Variants of a nanobody against a Knr4/Smi1-like protein

The target was a Knr4/Smi1-like domain-containing protein from Pseudomonadota.

Target sequence: MTNVPPELIAYHQSGKSLVCELDVSPFLCEFWPLDELERYNQEYEVSEYAAGYFGFATNGGGEMYAISPSGTVVYLPFIGMEPEAAREIAASWHSFEGMLRNAL

Starting nanobody sequence: EVQLLESGGGEVQPGGSLRLSCAASGFTLSDYYMSWYRQAPGKQREWVSTINIGGKTYYAESVKGRFTISRDNAKNTLYLQMSSLRAEDTAVYYCAKLDWYGDVSPRDLGPYWGQGTLVTVKP

All structures were computer models, and every effect on binding was predicted from them rather than measured.

The first variant carried Leu98Ile in the nanobody's CDR3 (numbered sequentially along the chain), and its predicted affinity was far lower than that of the starting sequence. Leu98 had packed against the target's loop residues Pro26 and Gly60, whereas the variant could not be placed reliably on the target. Isoleucine matches leucine in size but branches at the beta carbon, next to the backbone, so the loss probably reflected shape. The starting sequence remained the parent for further mutations.

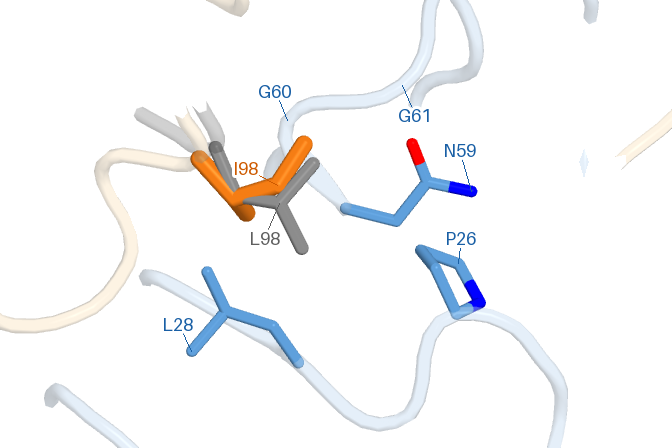
Leu98Ile is overlaid on the parent's pose, with the old side chain in gray, the new one in orange and target residues including Pro26, Leu28 and Gly60 in blue. In every panel, a dashed line is a polar contact in that particular model; the text goes by what most predictions agree on, which may be fewer bonds.

Leu98Val, at the same position, also gave a far lower predicted affinity. No dependable binding mode emerged to replace the one in which leucine met target Pro26 and Gly60. Valine is both beta-branched and shorter than leucine, so it may have crowded the backbone while falling short of these loops.

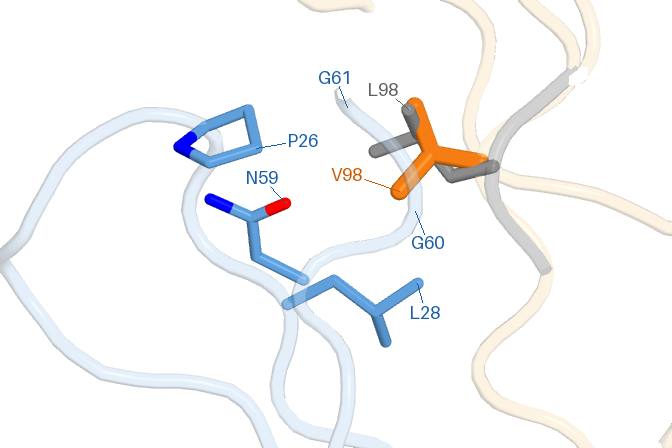
Leu98Val is superimposed on the parent's pose beside target Pro26, Leu28 and Gly60.

Further along CDR3, Pro111Ser lowered the predicted affinity sharply. The proline had rested on target Gly60 and Gly61, and with serine the arrangement of the complex became uncertain. Glycines leave their backbone exposed for a ring to lie against, and a small, polar serine presumably offered neither that surface nor proline's restraint on the loop.

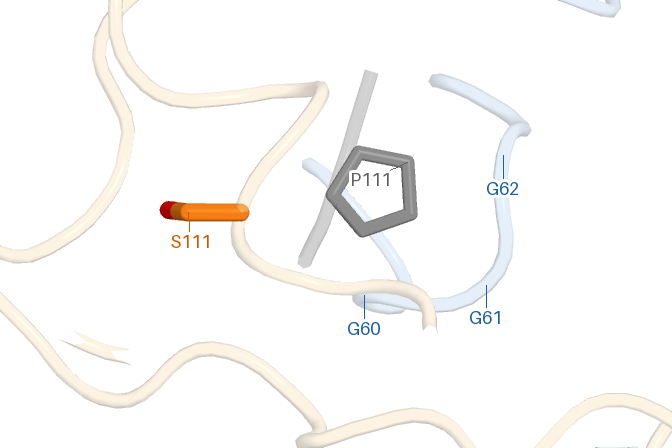
Pro111Ser is shown in the parent's pose with target Gly60, Gly61 and Gly62.

In CDR2, Thr50Asn led to a much lower predicted affinity. Thr50 had formed a hydrogen bond to the backbone of target Pro26, but the asparagine model was too uncertain for contacts to be assigned. Asparagine can also donate hydrogen bonds, although its polar group sits farther from the main chain. A backbone partner has little freedom to adjust, which may have made threonine's short reach important.

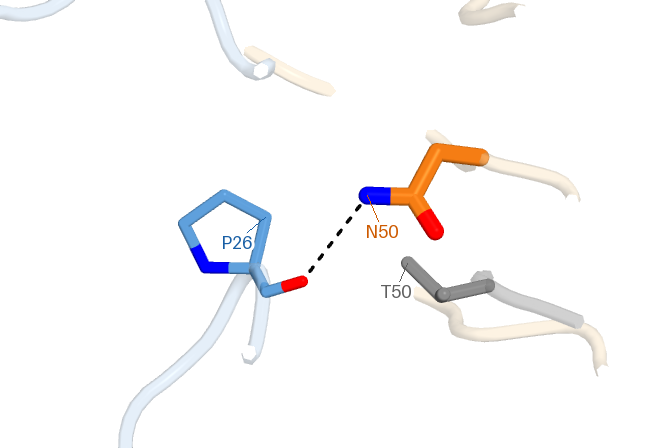
Thr50Asn is shown next to target Pro26.

With Leu98Thr in CDR3, predicted affinity again fell far below that of the parent sequence. The variant had no well-defined position on the target to compare with leucine's packing on Pro26 and Gly60. Threonine shares the beta branch of isoleucine and valine and adds a hydroxyl. Together, these mutations suggested that the site depended on leucine's shape, narrow near the backbone and broad at its nonpolar tip.

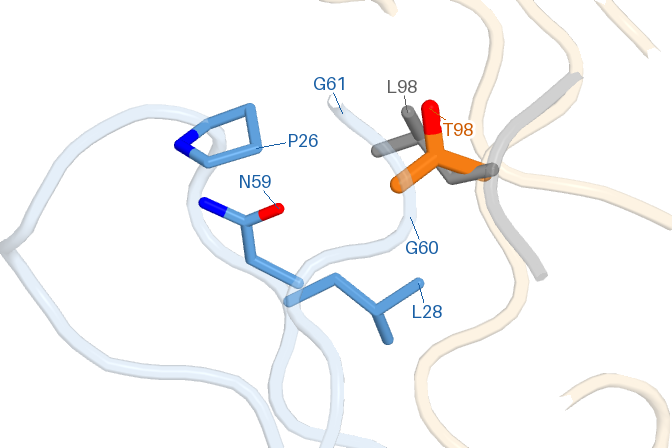
Leu98Thr is laid over the parent's pose near target Pro26, Leu28 and Gly60.

The CDR3 mutation Gly110Val produced a large drop in predicted affinity. Gly110 had made no lasting contact with the target, so lost contacts did not explain why the variant lacked a reliable complex. Glycine permits backbone angles and close approaches that valine does not. It may therefore have helped position its neighbors, Leu109 against target Tyr44 and Pro111 against the target's glycine-rich loop.

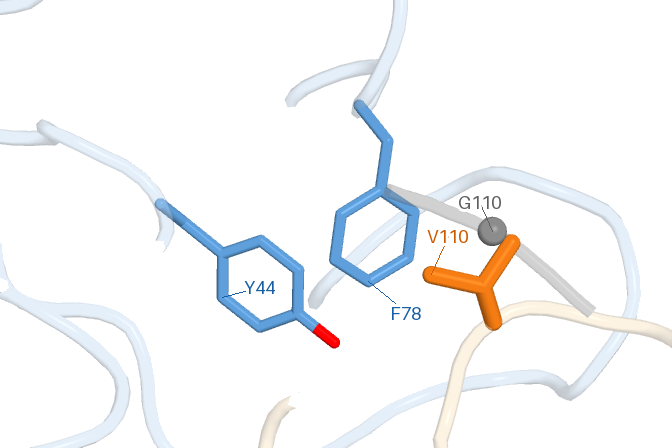
Gly110Val is placed in the parent's pose with target Tyr44 and Phe78.

Predicted affinity was far lower for Tyr58Trp, in CDR2. Tyr58 had hydrogen-bonded to Glu21 on a target strand while packing against Phe27 in a nearby loop, and the tryptophan variant yielded no trustworthy interface. Tryptophan is aromatic too, but it is bulkier and lacks the hydroxyl, so it probably could not fill both roles at once.

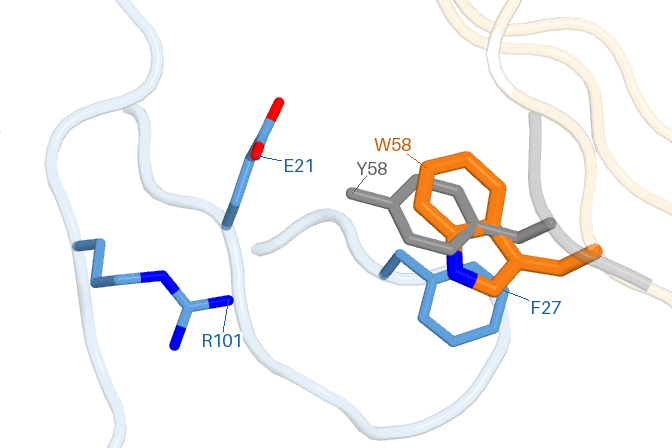
Tyr58Trp is shown with target Glu21, Phe27 and Arg101.

Thr50Phe, also in CDR2, left the predicted affinity much lower than the parent's. Phenylalanine has no side-chain group to reproduce threonine's hydrogen bond to the target Pro26 backbone, and the variant's orientation on the target was unresolved. Taken with the asparagine result, this pointed to a need for a compact side chain with a precisely placed hydroxyl.

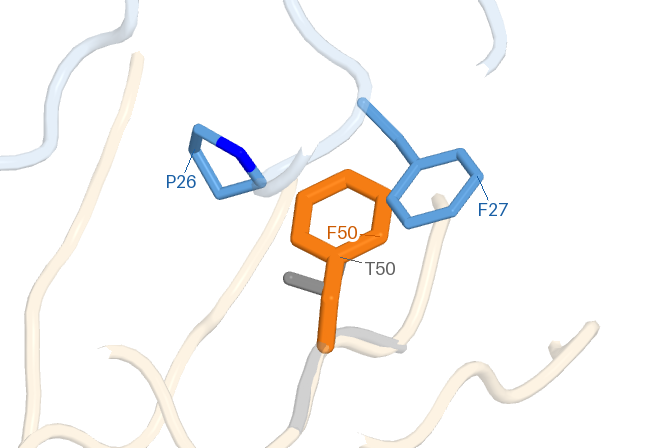
Thr50Phe is overlaid on the parent's pose beside target Pro26 and Phe27.

Pro106Val, in CDR3, gave a lower predicted affinity, although the loss was less severe than the preceding ones. Pro106 had lain against Tyr40 and Glu43 on a target helix, while valine's contacts could not be established with confidence. Valine is similarly small and nonpolar, so the difference may have come from proline's ring and the bend it imposes on the loop. The parent sequence was still the starting one.

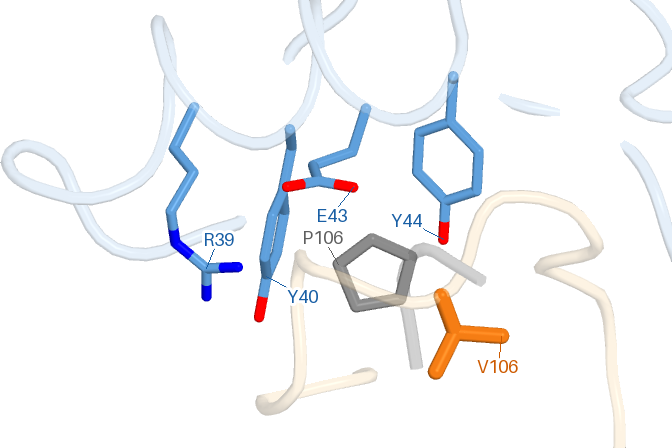
Pro106Val is superimposed on the parent's pose with target Arg39, Tyr40, Glu43 and Tyr44.

Asp99Gln, in CDR3, raised the predicted affinity. Asp99 had only grazed target Leu28, Glu30, Thr58 and Gly60, whereas the backbone of Gln99 formed a hydrogen bond with the backbone of Gly60. Elsewhere in the loop, nanobody Leu109 gained packing against target Ile79. Because the new bond joined main-chain atoms, the side chain's contribution was probably indirect: removing a negative charge near Glu30 may have let CDR3 settle closer. This variant became the parent sequence.

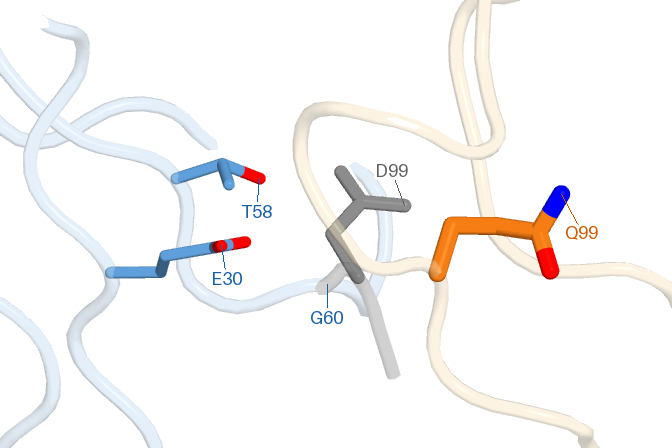
Asp99Gln is shown with target Glu30, Thr58 and Gly60.

Adding Leu29Phe in CDR1 made the predicted affinity higher again. Neither residue at this position touched the target consistently, but nanobody Leu98 now also packed against target Leu28. Position 29 commonly points into the body of an antibody domain, where phenylalanine may have supported the binding loops better, although the contacts did not establish this. The mutation joined Asp99Gln in the parent sequence.

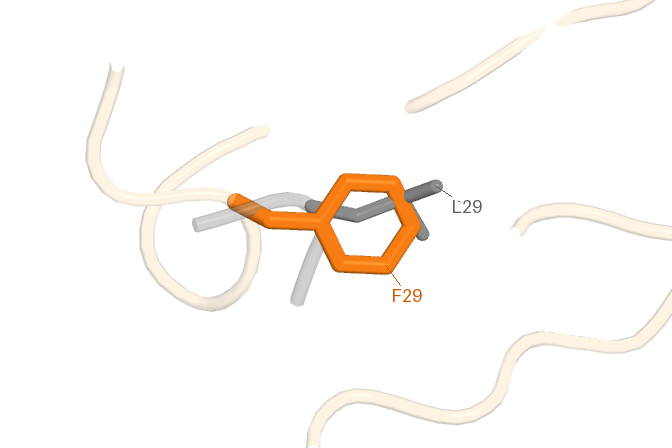
Leu29Phe is shown with no target residue close enough to be drawn.

Ile53Leu, in CDR2, left the predicted affinity essentially unchanged. The position had no persistent contact with the target before or after the mutation. An exchange between the same two isomers had been costly at position 98, so branching appeared to matter less where the side chain was not fitted against the target. The parent sequence kept Ile53.

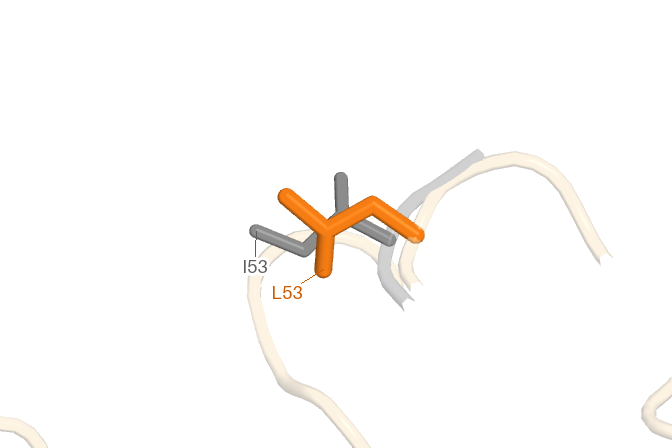
Ile53Leu is shown without target residues, none being within drawing range.

The variant with Trp100Phe in CDR3 had a far lower predicted affinity. In the parent, Trp100 spanned the target's strand residues Val19, Leu28 and Glu30. Phenylalanine kept the packing on Leu28 and Glu30 but no longer reached Val19. The loop gained contacts elsewhere, with Pro106 packing on target Tyr40 and hydrogen-bonding through its backbone to Tyr44, and Leu109 meeting target Trp32. These gains evidently did not make up for the smaller ring, suggesting that broad coverage of the strands mattered more. Trp100 was retained.

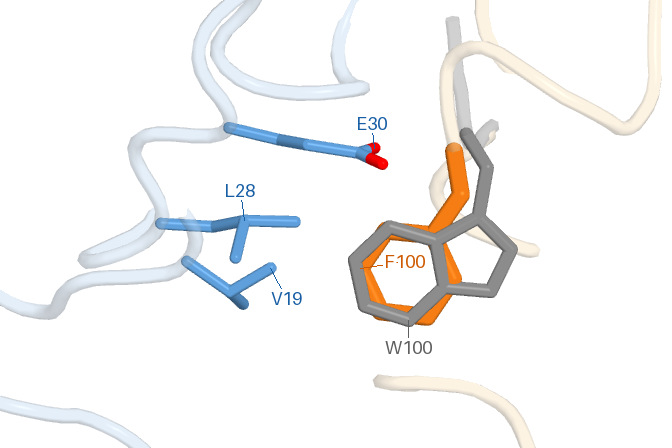
Trp100Phe is shown against target Val19, Leu28 and Glu30.

A higher predicted affinity followed from Gly102Arg, in CDR3. Neither glycine nor arginine held a stable contact with the target, but the backbone of nanobody Val104 gained a hydrogen bond to Tyr44 on the target helix. Replacing glycine may have narrowed the loop's range of conformations. A positive charge might also have suited this glutamate-rich face of the target, though no salt bridge appeared. The mutation was carried forward with Leu29Phe and Asp99Gln.

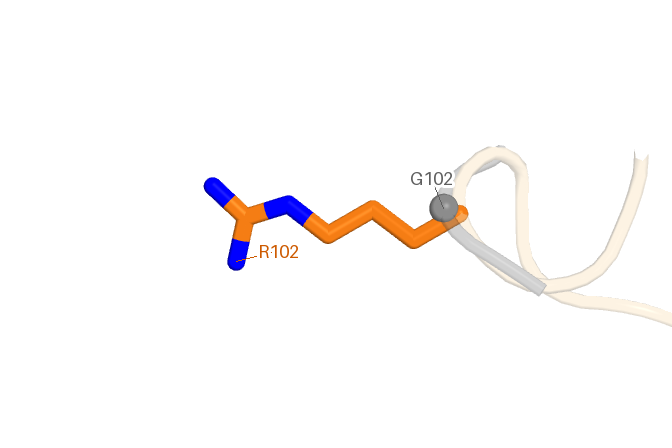
Gly102Arg is shown with no target residue near enough to appear.

Leu98Thr was then made in this updated parent sequence, and the predicted affinity was once more far lower. Leu98 by now lay against target Pro26, Leu28 and Gly60, and threonine again left the complex without a dependable geometry. The accumulated mutations had apparently not relaxed the need for leucine's shape in this part of CDR3, and the variant was set aside.

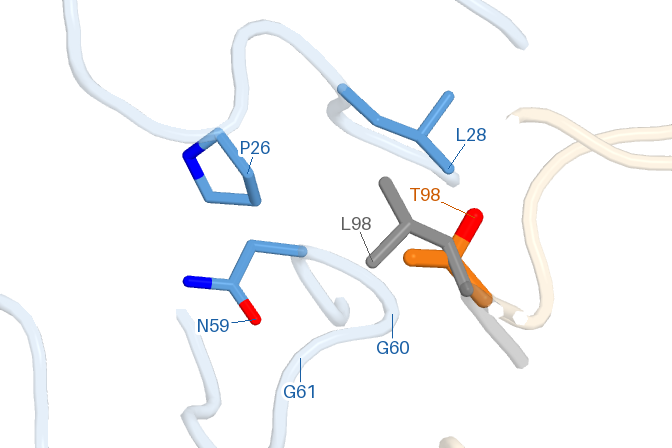
Leu98Thr is laid onto the updated parent's pose near target Pro26, Leu28 and Gly60.

Asn52His, in CDR2, lowered the predicted affinity greatly. Asn52 had hydrogen-bonded to target Glu21. Histidine kept such a bond, packed against the same glutamate and added a hydrogen bond to the backbone of target Ala103, so the contacts did not explain the loss. One possibility was that the larger ring strained the arrangement around Glu21, which nanobody Tyr33 and Tyr58 also engaged. Asn52 stayed in the parent sequence.

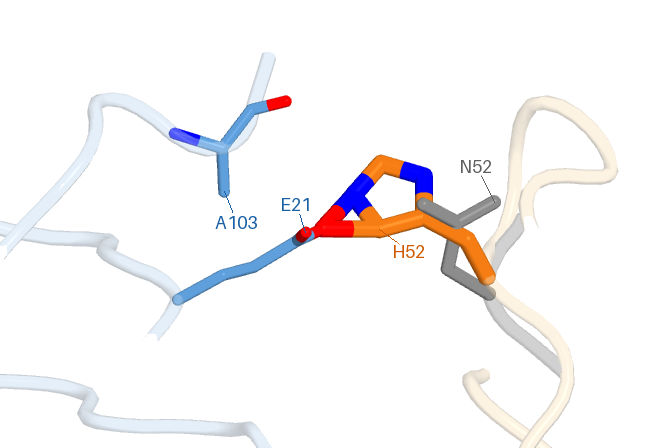
Asn52His is shown with target Glu21 and Ala103.

For Trp100Arg, in CDR3, the predicted affinity was far lower than the parent's. Arginine packed against target Glu30 and formed a salt bridge with it, but gave up tryptophan's contacts with Val19 and Leu28. Surface salt bridges often yield little net energy, because both charges must shed water to pair. As with phenylalanine, the likely cost was incomplete coverage of the nonpolar patch on the strands, and the mutation was not kept.

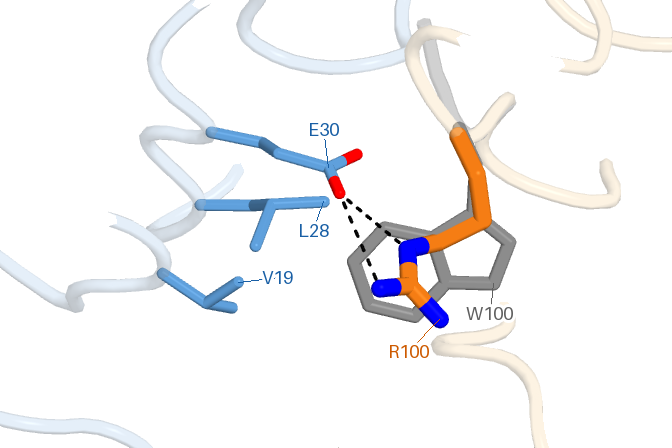
Trp100Arg is shown beside target Val19, Leu28 and Glu30.

The best design of the series was Leu29Phe + Asp99Gln + Gly102Arg. Its predicted affinity was far higher than that of the starting sequence, and its interface was modelled with confidence.

Final nanobody sequence: EVQLLESGGGEVQPGGSLRLSCAASGFTFSDYYMSWYRQAPGKQREWVSTINIGGKTYYAESVKGRFTISRDNAKNTLYLQMSSLRAEDTAVYYCAKLQWYRDVSPRDLGPYWGQGTLVTVKP

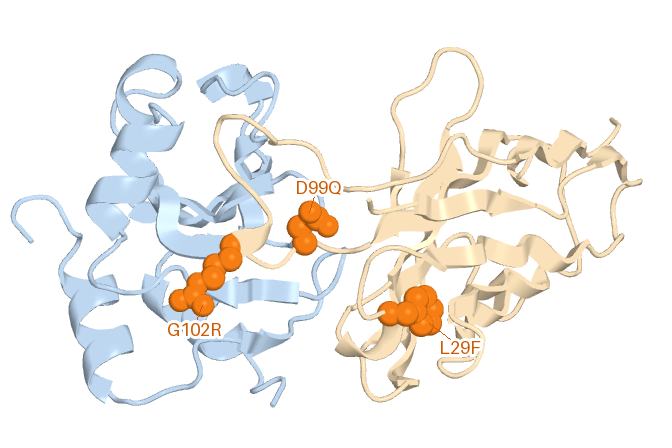
The whole final complex is shown with the target in pale blue, the nanobody in pale orange and the side chains of Leu29Phe + Asp99Gln + Gly102Arg as orange spheres.

The predictions favored a binder that fitted closely over the target's strands and adjoining loops. In CDR3, this meant leucine at 98 against target Pro26, Leu28 and Gly60, tryptophan at 100 across Val19, Leu28 and Glu30, and proline at 111 on the glycine-rich loop, preceded by glycine at 110. Proline at 106 was preferred against the helix. In CDR2, the favored side chains supplied well-placed hydrogen bonds, from threonine at 50 to the target Pro26 backbone and from asparagine at 52 and tyrosine at 58 to target Glu21.

Other nanobody residues shared the final interface but were never varied. Tyr33 met target Glu21 and Leu28, framework Trp47 covered Ser25 to Phe27, and Tyr101 lay against Glu30, Trp32, Pro33 and Tyr40. Val104 bonded through its backbone to target Tyr44, and Leu109 packed on Tyr44, Phe78 and Ile79.

Higher predicted affinity came from positions that had made little or no contact: neutral glutamine in place of aspartate at 99, phenylalanine at 29 and arginine at 102. The predictions disfavored beta-branched residues at 98, less nonpolar coverage at 100, larger side chains at 50, 52 and 58, and replacement of Pro106, Gly110 or Pro111. At the established contacts, neither chemical similarity nor an added hydrogen bond or salt bridge was enough to preserve the predicted affinity.